The target is a bacterial DUF5615 domain-containing protein, or possibly one domain of it: MKLLFDENLSPKLVAALIDAFPGSAHVDRIGLGGESDHAVWEYAKHHGYTLVSKDSDFYDKSALLGYPPKVIWIRRGNCSNRHIQLLLRNKVDGIREFHDNPELSFLQIL

The starting design is a 68-residue minibinder: MKDFLRRLLKGLGLSSRQDVEDALVKDPFAIHAYYARENGKSKLEPGDYKEIARLAHEVIDEKLKEMQ

Predicted structure:
């Protein structure tokens, strides 16, 4: 499975998590930085990404429209990029189970 | 639920699937609250979100056919 990191997450996460989530990308690196939520949503949908974001915008869309794409909402405020990296690495198995579960469209990480 | 969703789309100058989807997503809390009240629930579960999405897509598809 591959992740698309939203603008509010560090692009360094791509390289830092390459062993756990190969093929992941950040919106700035693929030319979607500053684009609308709709453009990012449609890109993730058509390219098989799971969206990862710190705010509720993609969660709101997911909770009404379902997947694709699946959405991971990181709800931890005041987290450093290192803490987010460790959080995602620590939850790799849970994220893979989420990805494989056809009943789930979004996952909240507290 | 579908009648509520249809009312949210009524009278709007919608021209694309994106316009229809954006109109529904504008206040997802209202839609979730209506569903919860209609089904006697204090909180929504994964199956409820799946059903809301199914109903939303039915209304979206219905609206797009009207626009053709």

The site centres on a helical stretch of the target, where Asp60 and Lys61 lie beside the nonpolar Ala63, Leu64 and Leu65. The binder's second helix lies against this stretch and reaches toward the target's His38 and Glu42. Its third helix meets the same nonpolar patch, along with the target's loop residues Glu103 and Leu104 and strand residue Phe106.

Every structure and binding outcome here comes from computation, not experiment. Each trial makes one or more swaps in the binder and is compared with the running best, initially the starting design.

## Trial 1: Y49R

Tyr49, in the binder's third helix, packs against the target's Ala63 and Phe106. With arginine in its place, predicted affinity falls sharply, and the model cannot place the binder with confidence. A flexible, charged side chain is probably a poor substitute for an aromatic ring on this nonpolar surface.

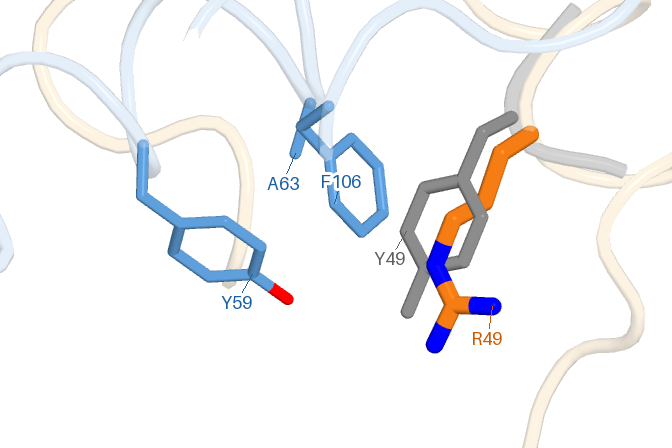
Y49R overlaid on the earlier pose near the target's Tyr59, Ala63 and Phe106, with the old side chain gray, the new one orange and target residues blue. Here and below, any dashes link polar atoms that lie close in one sampled model; some don't hold up in repeat predictions, and the text doesn't count them.

## Trial 2: I60L

The binder's Ile60, farther along the third helix, only grazes the target's Leu65. Moving its side-chain branch by swapping to leucine is predicted to impair binding severely, and no reliable pose emerges. So light a contact does not explain the loss, though isoleucine's shape may matter to the binder's own packing.

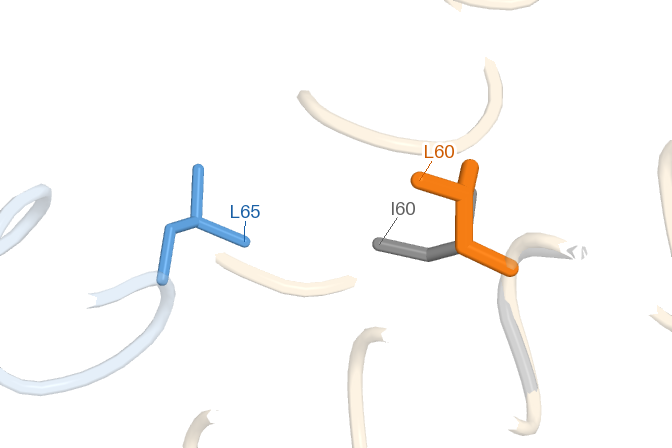
I60L overlaid on the earlier pose beside the target's Leu65.

## Trial 3: P46K, Y49V, I60Y

All three swaps fall in the third helix, where Pro46 rests on the target's Leu104, Tyr49 covers Ala63 and Phe106, and Ile60 brushes Leu65. The variant ranks far lower, with its placement uncertain. Valine may be too short to fill the tyrosine's space, but any of the three could be responsible.

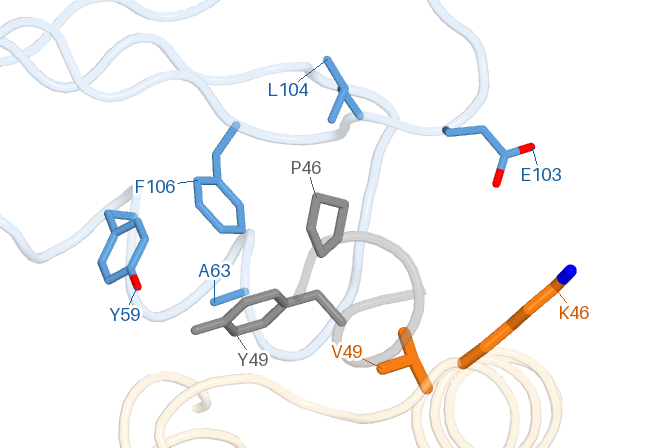
Y49V and P46K overlaid on the earlier pose with the target's Tyr59, Ala63, Glu103, Leu104 and Phe106.

## Trial 4: E21L, L24T, A53G

In the binder's second helix, Glu21 lies against the target's Leu65, close to the like-charged Glu42, and Leu24 skims Leu64. Ala53, in the third helix, also sits on Leu65. Predicted binding is much weaker, and the model settles on no convincing complex. Leucine removes a possible charge repulsion, but threonine and glycine give up nonpolar surface and are less suited to helices. Their separate effects are unknown.

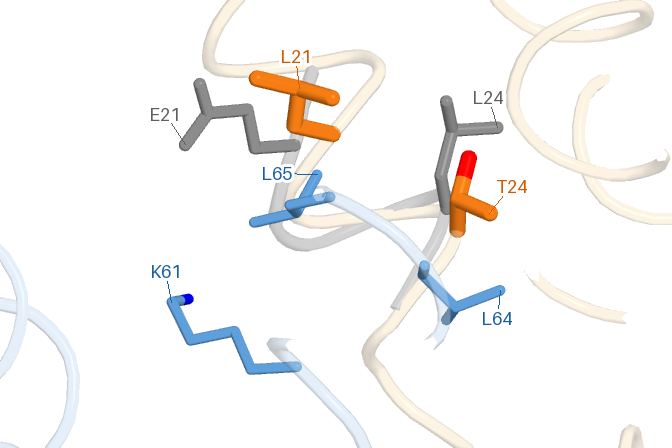
E21L and L24T with the target's Lys61, Leu64 and Leu65.

## Trial 5: Y49H

This swap puts a different ring where the binder's Tyr49 meets the target's Ala63 and Phe106. By the model, the variant is far less likely to bind, and it has no dependable pose. Histidine is smaller and more polar than tyrosine. Taken with the arginine result, this suggests that the position needs a broad, largely nonpolar face.

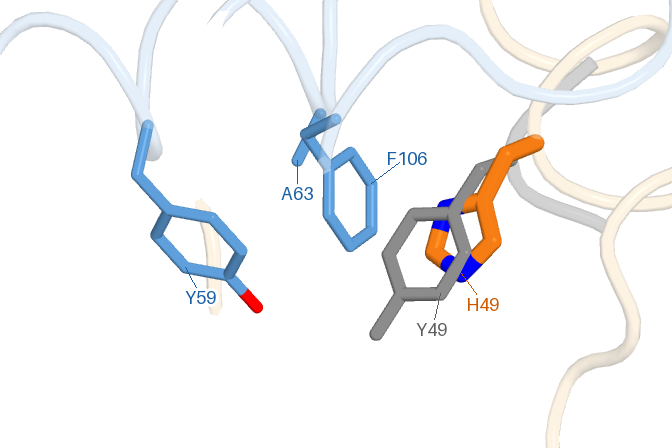
Y49H with the target's Tyr59, Ala63 and Phe106.

## Trial 6: K10E

Lys10 sits in a binder loop and makes no lasting contact with the target. Reversing its charge is predicted to improve binding, so K10E is carried forward in the new running best.

Glu10 makes no lasting contact either. Elsewhere, the binder's Lys50 stops packing against the target's Glu103 but keeps its salt bridge to it. The contacts do not account for the gain, which might reflect a change in overall charge or in the binder's own fold.

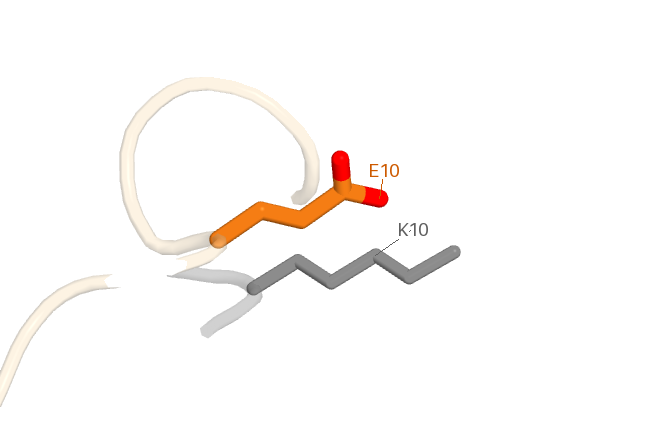
K10E, with no target residue near enough to be drawn.

## Trial 7: K50A

Lys50, in the third helix, forms a salt bridge with the target's Glu103. Trimming it to alanine leaves predicted affinity about the same, and the swap is not kept. Ala50 has no steady hold on the target, and the binder's Ala56 loses a contact with Leu64. The bridge apparently adds little, as is common when water competes for both charges.

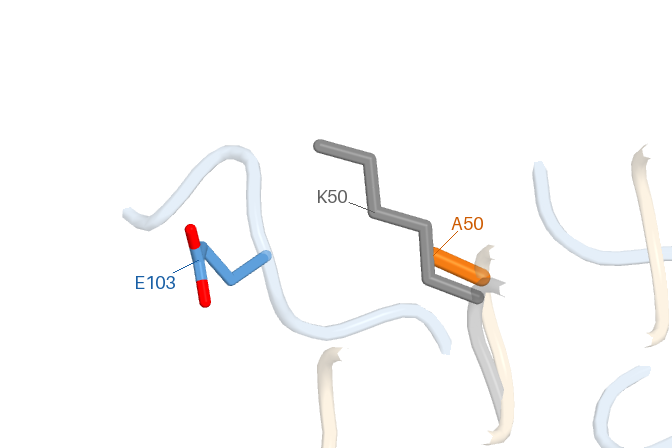
K50A beside the target's Glu103.

## Trial 8: I52F

The binder's Ile52, also in the third helix, lightly touches the target's Ala63 and Leu64. With phenylalanine here the design ranks far lower, and the model loses confidence in where it sits. Although the neighbouring target residues are nonpolar, there may be no room for a rigid ring, either at the interface or within the binder.

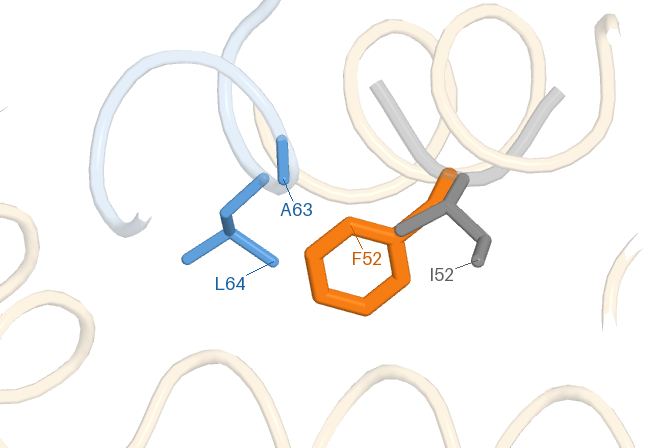
I52F overlaid on the earlier pose near the target's Ala63 and Leu64.

## Trial 9: D22E, A56S, I60M

Asp22, in the second helix, just reaches the target's Lys61. In the third, Ala56 packs against Leu64 and Ile60 grazes Leu65. Predicted affinity falls steeply, leaving no trustworthy pose. Serine brings a hydroxyl to a nonpolar contact, and position 60 has already proved sensitive on its own, but neither can be singled out.

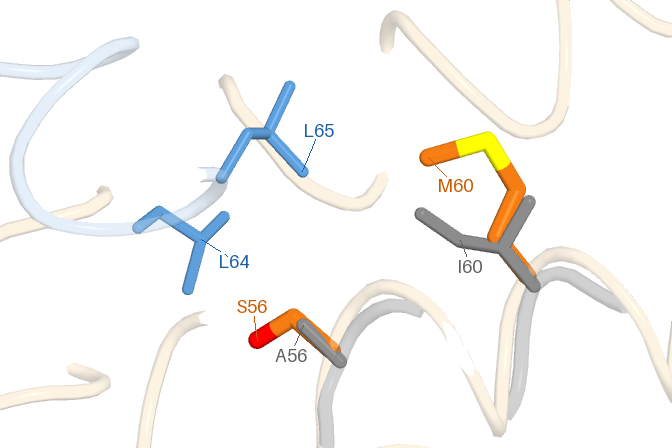
A56S and I60M overlaid on the earlier pose with the target's Leu64 and Leu65.

## Trial 10: Q18S

Gln18, in the binder's second helix, leans on the target's His38. Shortening it to serine makes no appreciable difference to predicted binding, and the running best stands. Ser18 still touches His38, while the binder's Asp22 gains a salt bridge to Lys61 and its Lys50 packs against Glu103 again. A long side chain seems unnecessary at this edge of the site.

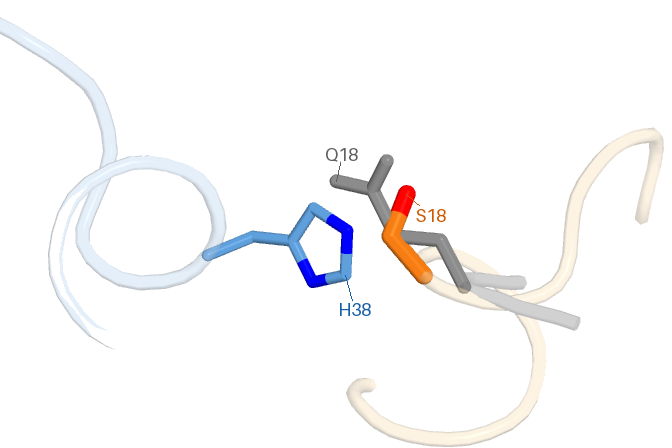
Q18S beside the target's His38.

## Trial 11: Y49M, K50Y, H57A

These swaps change Tyr49, which covers the target's Ala63 and Phe106, and Lys50, which pairs with Glu103. They also change His57, which lies against Leu65 and hydrogen-bonds to its backbone. Together they are predicted to impair binding greatly, and no clear pose is found. Since the Lys50 bridge was dispensable, losing the Tyr49 ring or the His57 hydrogen bond is a likelier cause, though the new tyrosine could also interfere.

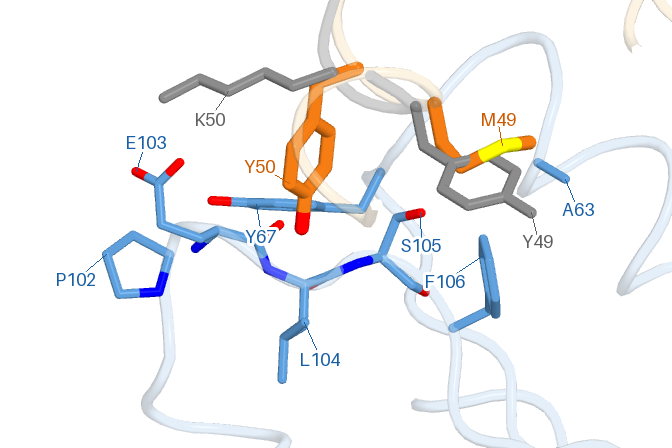
Y49M and K50Y overlaid on the earlier pose with target residues including Ala63, Glu103, Leu104 and Phe106.

## Trial 12: I52Y, A56V, I60L

Along the third helix, Ile52 skims the target's Ala63 and Leu64, Ala56 rests on Leu64, and Ile60 brushes Leu65. Predicted binding is far weaker after these swaps, and the binder's position is unresolved. I60L was costly by itself, as was a ring at position 52, so the result says little about valine at 56.

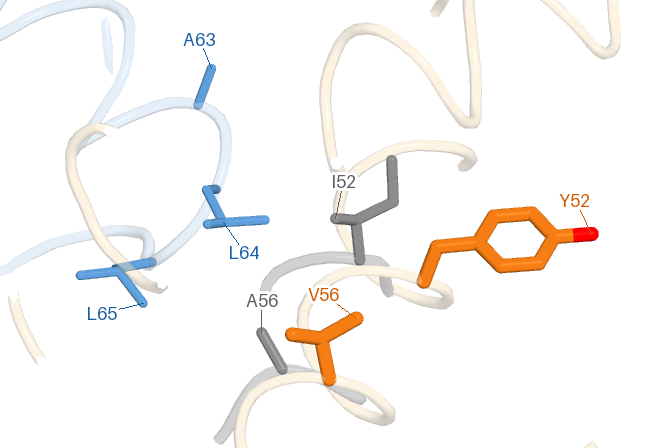
A56V and I52Y overlaid on the earlier pose with the target's Ala63, Leu64 and Leu65.

## Trial 13: E21Y, A53L, A56Q

In the running best, the binder's Glu21 forms a salt bridge with the target's Lys61, besides touching Leu65 and lying near Glu42. Ala53 and Ala56 sit against Leu65 and Leu64, respectively. The model rates this variant much less likely to bind and cannot dock it confidently. All three side chains grow, which may crowd the target's leucines, and the charge that paired with Lys61 is gone.

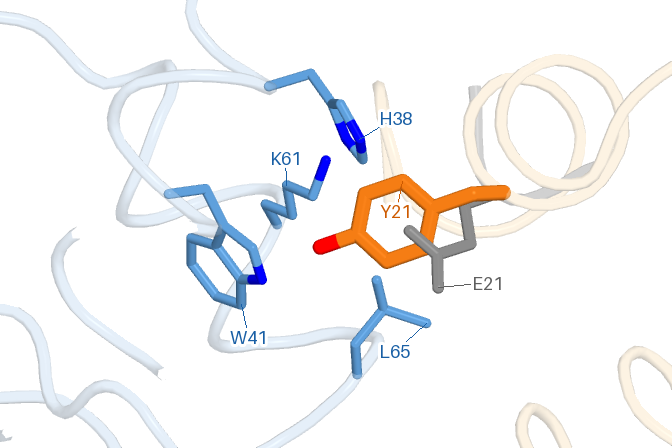
E21Y overlaid on the earlier pose with the target's His38, Trp41, Lys61 and Leu65.

## Trial 14: Q18H, L24Y, P46V

The binder's Gln18 touches the target's His38, Leu24 barely reaches Leu64, and Pro46 rests on Leu104. The variant ranks far below the running best, without a credible pose. Tyrosine may be too bulky at 24, or proline may be needed to shape the start of the third helix. The trial cannot separate these possibilities from an effect of His18.

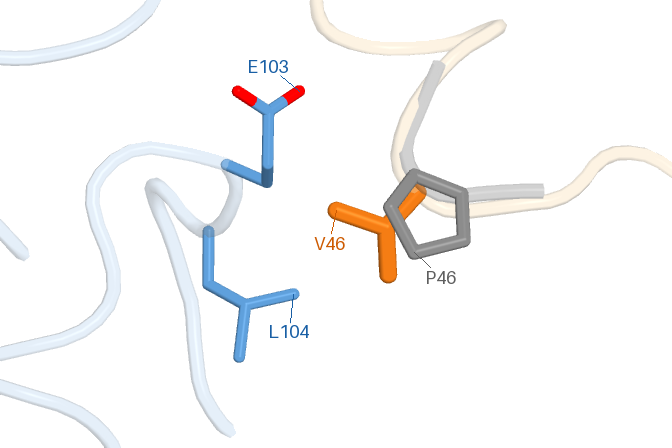
P46V overlaid on the earlier pose near the target's Glu103 and Leu104.

## Trial 15: E21A

This swap shortens the binder's Glu21, which packs against the target's Leu65 and pairs with Lys61 but lies close to the negative Glu42. Predicted affinity falls a long way. Ala21 hardly reaches Leu65, and although the binder's Asp22 takes up a bridge to Lys61 and its Lys50 packs against Glu103, these do not compensate. Glutamate's packing, and perhaps its charge pairing, seem to outweigh any repulsion from Glu42.

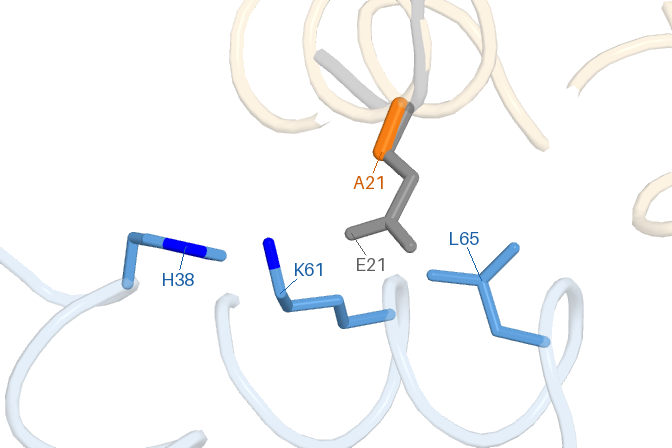
E21A with the target's His38, Lys61 and Leu65.

## Trial 16: Q18E, P28K, E45T

In the second helix, Gln18 touches the target's His38 and Pro28 lies against Asp60. Glu45, in a binder loop, has no steady target contact. Predicted affinity rises greatly, and all three swaps join the running best.

Glu18 keeps the contact with His38, and Thr45 remains free of lasting contacts. Lys28 both packs against Asp60 and forms a salt bridge with it. The binder's Asp22 replaces Glu21 as the partner of Lys61, and its Val25 gains packing on Leu65, while Ala56 loses its contact with Leu64. The new charge pair with Asp60 is a plausible source of the gain, but none of the swaps is tested alone.

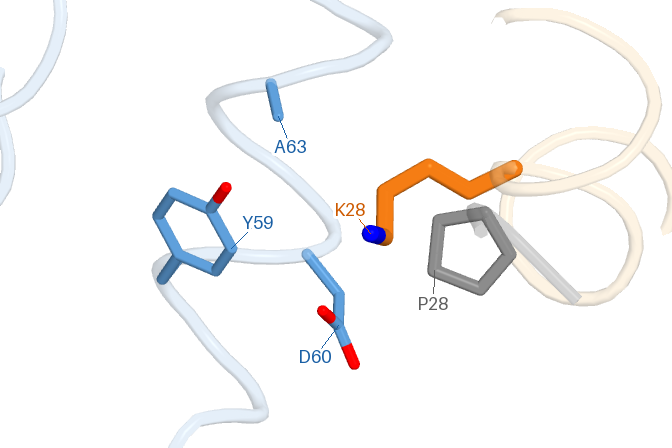
P28K with the target's Tyr59, Asp60 and Ala63.

## The resulting design

The overall best carries K10E, Q18E, P28K and E45T. It ranks far above the starting design, and its predicted interface is confident.

Its sequence is: MKDFLRRLLEGLGLSSREDVEDALVKDKFAIHAYYARENGKSKLTPGDYKEIARLAHEVIDEKLKEMQ

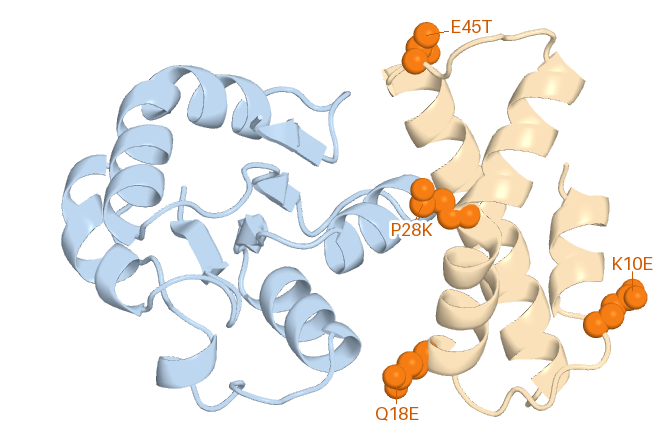
The whole final complex, with the target pale blue, the binder pale orange and the side chains that differ from the start as orange spheres.

The predictions favor a binder that fits closely around the target's Ala63, Leu64 and Leu65. Binder residues Val25, Ile31 and Ala53 supply compact nonpolar contacts, while His32 and His57 hydrogen-bond to the backbone of Ala63 and Leu65. Pro46 covers the target's Leu104. None of these is varied alone, so their individual importance is inferred. The evidence is more direct for the binder's Tyr49, whose large ring suits Ala63 and Phe106, and for Glu21, which has the length to reach Leu65.

Around this core, the predictions favor complementary charges, with binder Lys28 facing the target's Asp60 and an acidic side chain facing Lys61. They also favor glutamate over lysine at binder position 10, for reasons the contacts leave open. Position 18 tolerates serine and position 50 tolerates alanine, so these look like the freest places to vary.

The swaps to avoid, by the model, are arginine or histidine at 49, alanine at 21, phenylalanine at 52 and leucine at 60. The two isoleucines at 52 and 60 hardly touch the target, yet the predictions favor keeping both.